Engineer: The target is the MI domain of eukaryotic translation initiation factor 4 gamma from Dictyostelium discoideum.

Its sequence: AVSTSITDSINEFLELKDEEEFMECVKSYVPSTDLYPHVISQLISTACSKQKDEPLIKKLIFASVFDKKLFTTAQFKSGYELFISSLPDLFEDRPSAFKSVASVFYSFVLNQEGLITITQFANA

The starting minibinder, 90 residues long: GVEVLEEEVVELERGVFRRVRYRLADGRVATKYSYEADNGFSLEPELPEDAEELEAYMEVLERIIRAAEKSERGKEQAEDARAFLEELRR

Predicted starting complex, target first:
Amino acid sequence: AVSTSITDSINEFLELKDEEEFMECVKSYVPSTDLYPHVISQLISTACSKQKDEPLIKKLIFASVFDKKLFTTAQFKSGYELFISSLPDLFEDRPSAFKSVASVFYSFVLNQEGLITITQFANA
Amino acid sequence: GVEVLEEEVVELERGVFRRVRYRLADGRVATKYSYEADNGFSLEPELPEDAEELEAYMEVLERIIRAAEKSERGKEQAEDARAFLEELRR
Repeated sequence: AVSTSITDSINEFLELKDEEEFMECVKSYVPSTDLYPHVISQLISTACSKQKDEPLIKKLIFASVFDKKLFTTAQFKSGYELFISSLPDLFEDRPSAFKSVASVFYSFVLNQEGLITITQFANA
Repeated sequence: GVEVLEEEVVELERGVFRRVRYRLADGRVATKYSYEADNGFSLEPELPEDAEELEAYMEVLERIIRAAEKSERGKEQAEDARAFLEELRR
């Protein structure tokens, strides 16, 4: 239900590239901001499986956190930790995903345009 | 163009680690690291030049390795990635 709606909203965003429409879909389909970390976790998962779309997803997350304030940095950290907690199951299903997961985390956390630094991550 | 200045090759139990220093077109010097396992698994990340950021990369990589070690099917790639990480730490 909610997870299916999130997946559909992400796929629609990748097709239409409309950041504000995506954010309105999240507000409409996700009944509680307590579930926003799950949206973020799903965005990270999608970036790992659709590597060519990673830059669009990174930009969307950045806009959602820093520009439009739909997500807080604490919610982003929680979503990031949710995704990390799901990795053993992911690797059991697709052991070849290691390289893409490592690439996405490097891009999202560590480079100069990263969403958070390791210090911010540790303190958030 | 790009000029290779130095190449170090380390043969490991399960694969080969490489460290290559390049002169880029703009004159800057960069270092690239890679690992290629005998079974075809490979890593060639773009690593930060800054020491603090490189340490952060290694911490993130170790978290991913530990997650893969919890998976029966992920253990092989975890072993290869850990070999890469140990060489990177030198």

Where is the site?

Analyst: It is a mostly helical surface, where target F91, F98, V101, F105 and Y106 form a hydrophobic patch bordered by acidic E81, E92 and D93. The binder covers it with strand 4, helices 1 and 2, and the loop between those helices. All structures and outcomes here come from a prediction model, with no assay behind them.

Engineer: With the start as our reference, what do P45->I, V60->S, R73->K and G74->A do?

Analyst: The design ranks lower. I45 reaches target Y106 and A74 meets target F91 and P95, but S60 in helix 1 gives up target F105, and K73 in helix 2 loses arginine's hydrogen bonds. A small polar serine may suit that hydrophobic patch poorly, though it is not isolated here.

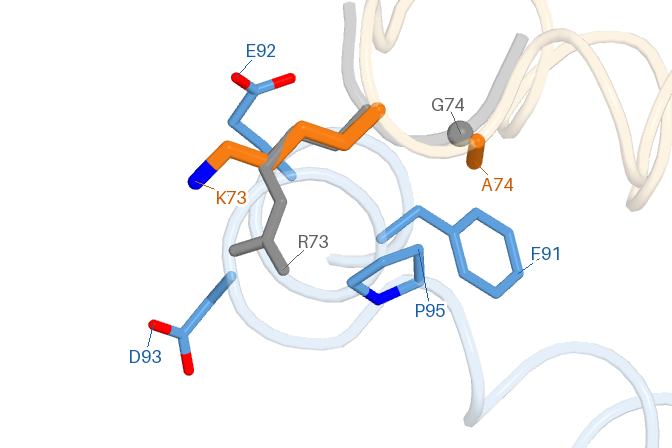
R73->K and G74->A near target F91, E92, D93 and P95, with old side chains gray, new ones orange and target residues blue. Each close-up shows one of several predicted models, with close polar atoms joined by dashes; only those that persist from model to model count as bonds in the text.

Engineer: And R73->K alone?

Analyst: It ranks about the same, so the reference stays. Lysine loses the hydrogen bonds to the backbone of target E92 and D93 but still lies against E92 and P95. Those bonds seem dispensable, which suggests the previous loss involved the other mutations.

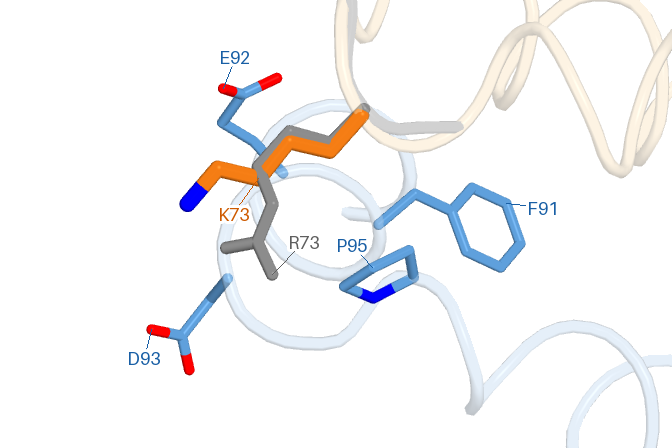
R73->K beside target F91, E92, D93 and P95.

Engineer: What about A56->Y and Y57->R in helix 1, with S71->N in the loop?

Analyst: That is a large predicted loss. Previously A56 touched target I118, Y57 met target Y106 and L110, and S71 sat against target F91 and E92. The model cannot place the new binder reliably, so its contacts cannot identify a cause.

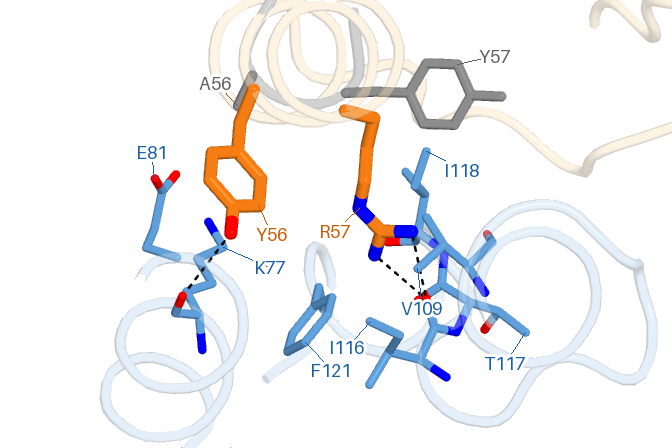
Y57->R and A56->Y, with the old binder laid onto the new pose, near target E81, V109, I118 and F121.

Engineer: S71->F by itself?

Analyst: The design is far less likely to bind, by the model, and its placement is uncertain. Serine fitted against target F91 and hydrogen-bonded to E92. A phenyl ring cannot make those bonds and is probably too bulky for the space.

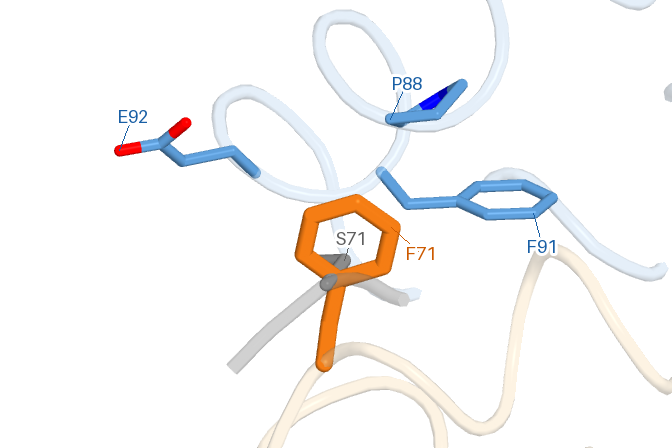
S71->F beside target P88, F91 and E92.

Engineer: How about A67->L in helix 1?

Analyst: The modelled interface deteriorates sharply. Leucine keeps target L87 and P88 and adds I84, but binder L43 and L61 leave target F98, and binder Y57 leaves target Y106. The branched side chain may shift the binder off the central patch.

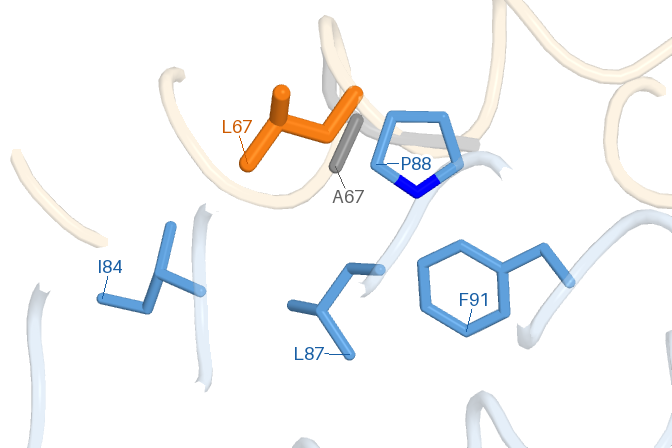
A67->L among target I84, L87, P88 and F91.

Engineer: What of V20->T, E53->L and S71->A?

Analyst: This design ranks higher and becomes the reference. A71 retains contact with target F91 and E92 without serine's hydrogen bonds, and binder A67 now reaches F91 too. L53 in helix 1 only grazes target V109, while T20 in strand 2 has no lasting contact. A methyl may suit the aromatic neighbour, but no single mutation can take the credit.

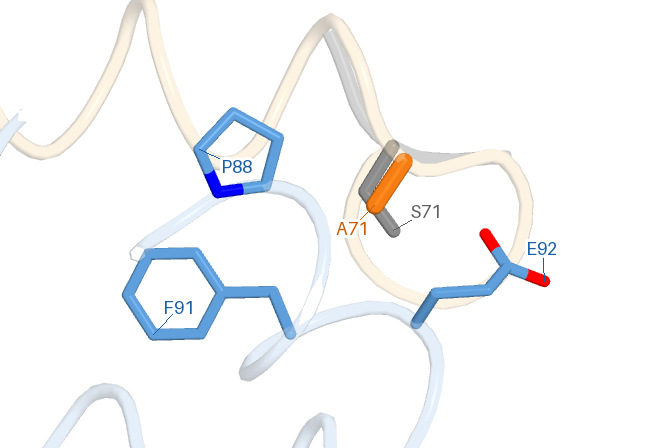
S71->A beside target P88, F91 and E92.

Engineer: From there, L24->Y, P45->A, A51->P and D80->N?

Analyst: It is predicted to bind better, and all four carry forward. A45 in strand 4 touches target Y106 as proline did, while binder E46 stops resting against that ring. The other three positions make no steady target contact, so the contacts leave this gain unexplained.

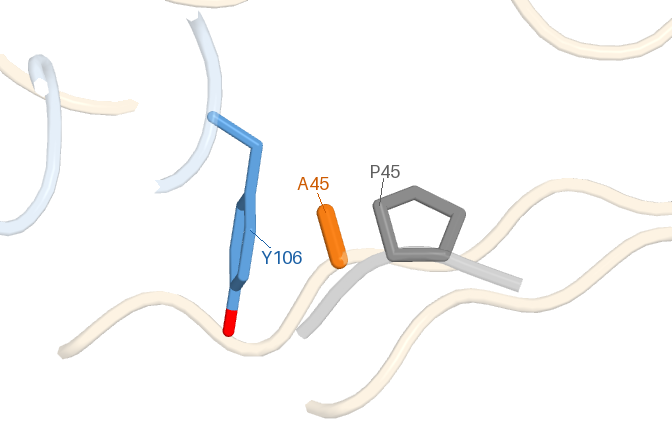
P45->A next to target Y106.

Engineer: Y24->L, E49->D, V60->L and A71->S?

Analyst: The ranking hardly moves, and the reference stands. L60 adds target Y80 and L110 to F105, and S71 restores the hydrogen bonds to target E92, while binder A45 loses target Y106. Positions 24 and 49 stay off the interface. Extra contacts need not add up to a gain.

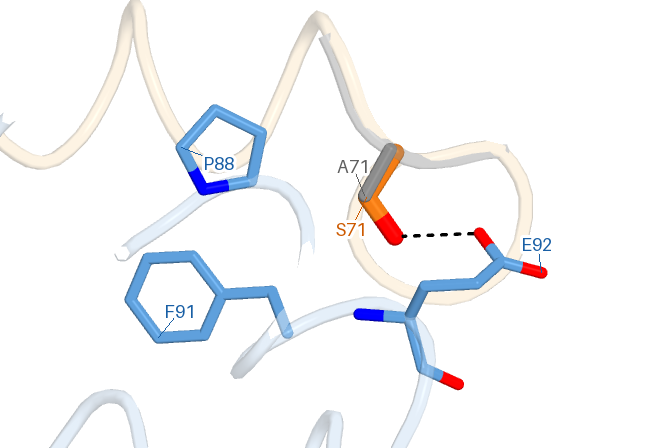
A71->S beside target P88, F91 and E92.

Engineer: What happens with R63->H, E72->V, R73->F and G74->L?

Analyst: The design ranks far lower. H63 in helix 1 trades a salt bridge with target E81 for contacts including target Y80 and N123. At the start of helix 2, hydrogen bonds to target E92 and D93 disappear. L74 meets target F91 while binder A67 and A71 lose it, suggesting crowding where glycine left room.

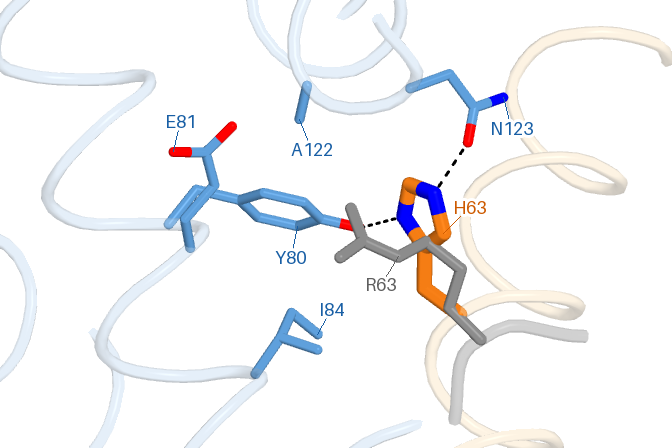
R63->H among target Y80, E81, I84, A122 and N123.

Engineer: And L53->K, E72->K and A81->F?

Analyst: Predicted binding is much worse. K53 gains a salt bridge with target E113, and K72 keeps its backbone hydrogen bond to target E92. In helix 2, F81 reaches target K99 as well as F98, while binder F41 loses F98 and binder S42 loses its bond to K99. The larger ring may push strand 4 aside.

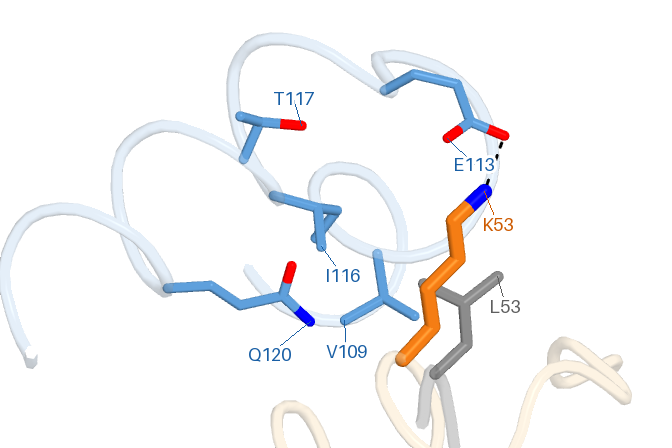
L53->K near target V109, E113, I116, T117 and Q120.

Engineer: F41->Q, E46->F and G74->N?

Analyst: They bring a large predicted loss. F46 keeps the backbone bond to target Y106, and N74 settles against target F91 and P95. However, Q41 only brushes target F98, binder L61 and I65 lose it, and binder S42 releases target K99. Uncovering F98 is a plausible cause.

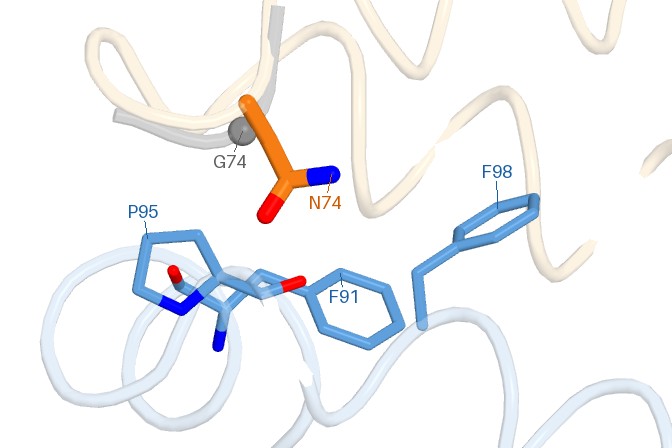
G74->N beside target F91, P95 and F98.

Engineer: What about K32->I, A71->E, R73->E and Q77->E?

Analyst: The modelled interface deteriorates badly. I32 stays off the target, but the glutamates gather near its acidic edge, with E71 close to target E92 and no longer touching F91. Binder Y57 and I64 also lose target Y106 and F105, respectively. Charge repulsion probably contributes.

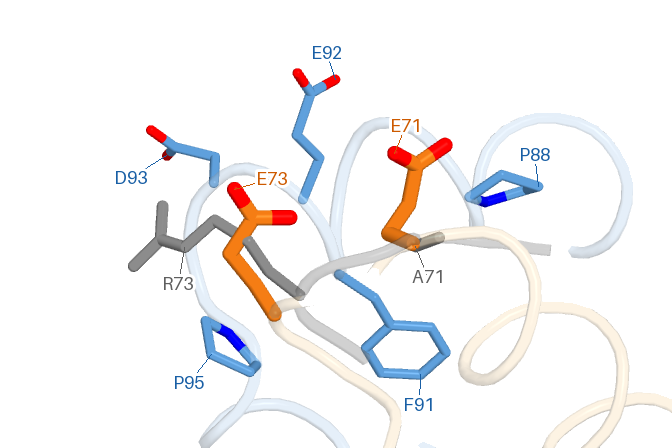
R73->E and A71->E near target P88, F91, E92, D93 and P95.

Engineer: V60->I alone?

Analyst: The prediction is essentially unchanged, so valine stays. Isoleucine keeps target F105 and adds V109 and L110, while binder A45 and A67 lose target Y106 and F91, respectively. A slightly larger hydrophobic residue appears tolerated here.

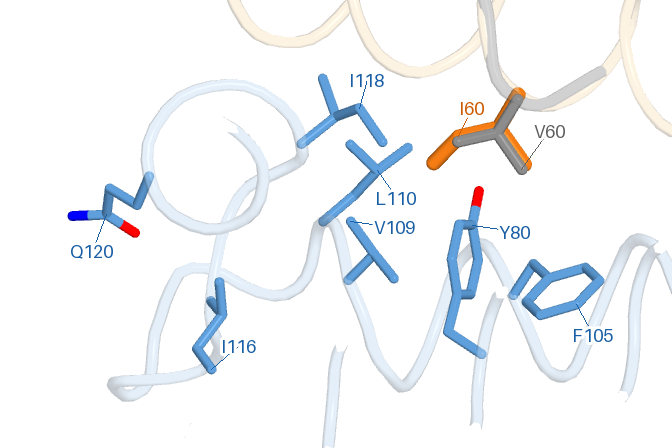
V60->I near target Y80, F105, V109 and L110.

Engineer: And A67->E?

Analyst: It gives a slight predicted gain and joins the reference. Glutamate keeps target L87 and P88 and exchanges F91 for I84, while binder A71 gains target P88. Leucine also reached I84, so that contact is not sufficient. Perhaps glutamate's more flexible chain fits without disturbing the central patch.

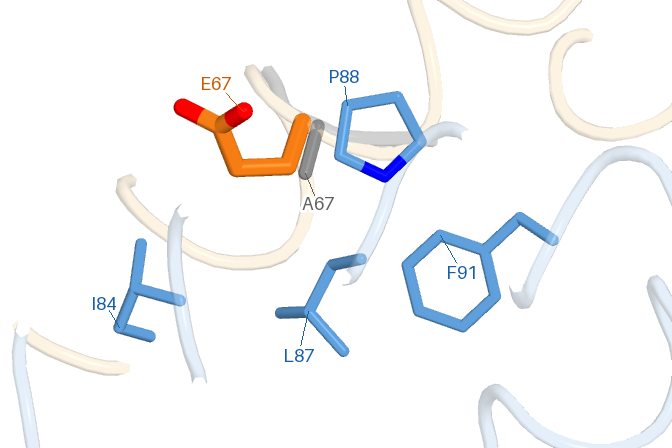
A67->E among target I84, L87, P88 and F91.

Engineer: What do V60->I, E67->A, A71->S and A81->G do together?

Analyst: The design ranks roughly level, and none is kept. I60 adds target Y80, A67 swaps target I84 for F91, and S71 hydrogen-bonds to target E92. Meanwhile G81 only skims target F98, and binder L61 loses it. Small effects may cancel.

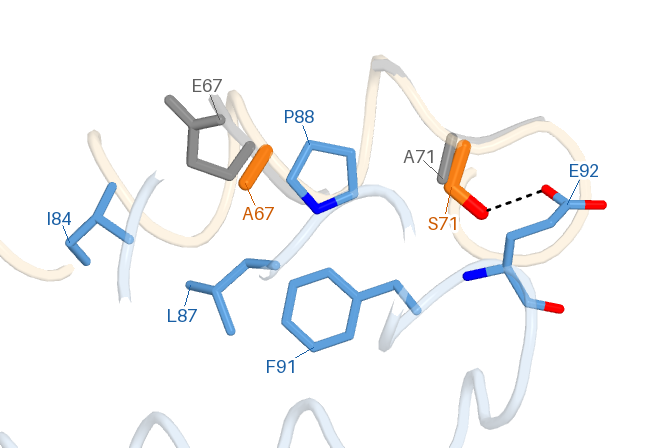
E67->A and A71->S near target I84, L87, P88, F91 and E92.

Engineer: How does R63->K fare?

Analyst: It is about as likely to bind, by the model, and arginine remains. Lysine replaces the salt bridge to target E81 with a hydrogen bond to target N123, so that bridge does not seem essential.

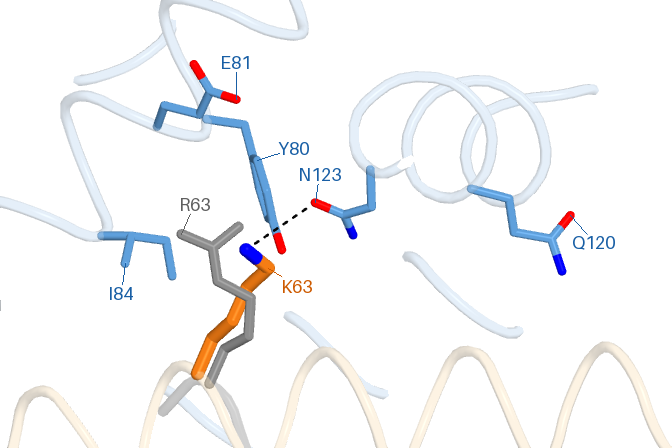
R63->K among target Y80, E81, I84, Q120 and N123.

Engineer: D50->Q, Y57->V, A71->E and R73->E?

Analyst: This ranks far lower, with no dependable placement. D50 had no steady contact, but Y57 met target Y106, and A71 and R73 both touched target E92. Losing the tyrosine ring and putting acids beside E92 could each hurt.

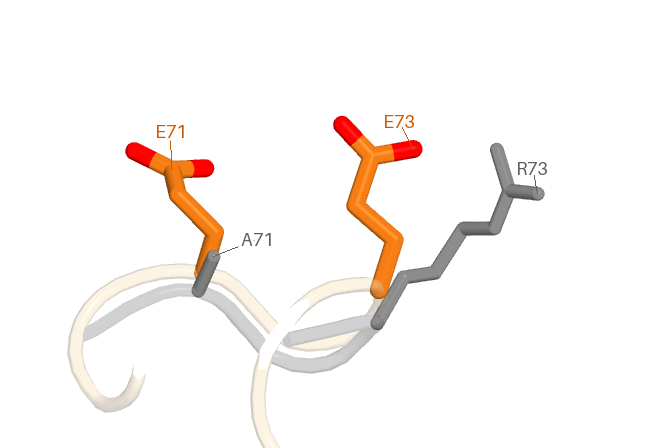
R73->E and A71->E, with the old binder laid onto the new pose and no target residue close enough to draw.

Engineer: Which design is best overall?

Analyst: The one carrying V20->T, L24->Y, P45->A, A51->P, E53->L, A67->E, S71->A and D80->N. It ranks far higher than the start, with a confidently predicted interface.

Its sequence: GVEVLEEEVVELERGVFRRTRYRYADGRVATKYSYEADNGFSLEAELPEDPELLEAYMEVLERIIREAEKAERGKEQAENARAFLEELRR

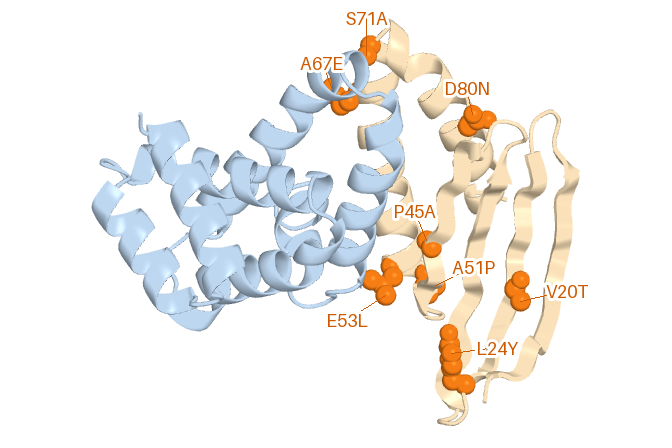
The whole final complex, with the target pale blue, the binder pale orange and side chains that differ from the start as orange spheres.

Engineer: What does this target want from a binder?

Analyst: The predictions favor close hydrophobic cover of its aromatic patch. Binder F41, L61, I64, I65, A68 and A81 surround target F98, with I64 also reaching target L87, F91, V101 and F105. Binder Y57 and strand 4 hold target Y106. Valine or isoleucine suits binder position 60, against target F105.

Toward the acidic edge, they favor alanine or serine at binder position 71, arginine or lysine at 73, and glutamate or alanine at 67. Arginine and lysine both serve at 63.

They disfavor leucine at 67 and phenylalanine at 71. With less certainty, because these mutations came in groups, they also argue against acids at 71 and 73, a large ring at 81, and replacing Y57 or G74. New peripheral contacts do not appear to make up for stripping several residues away from target F98.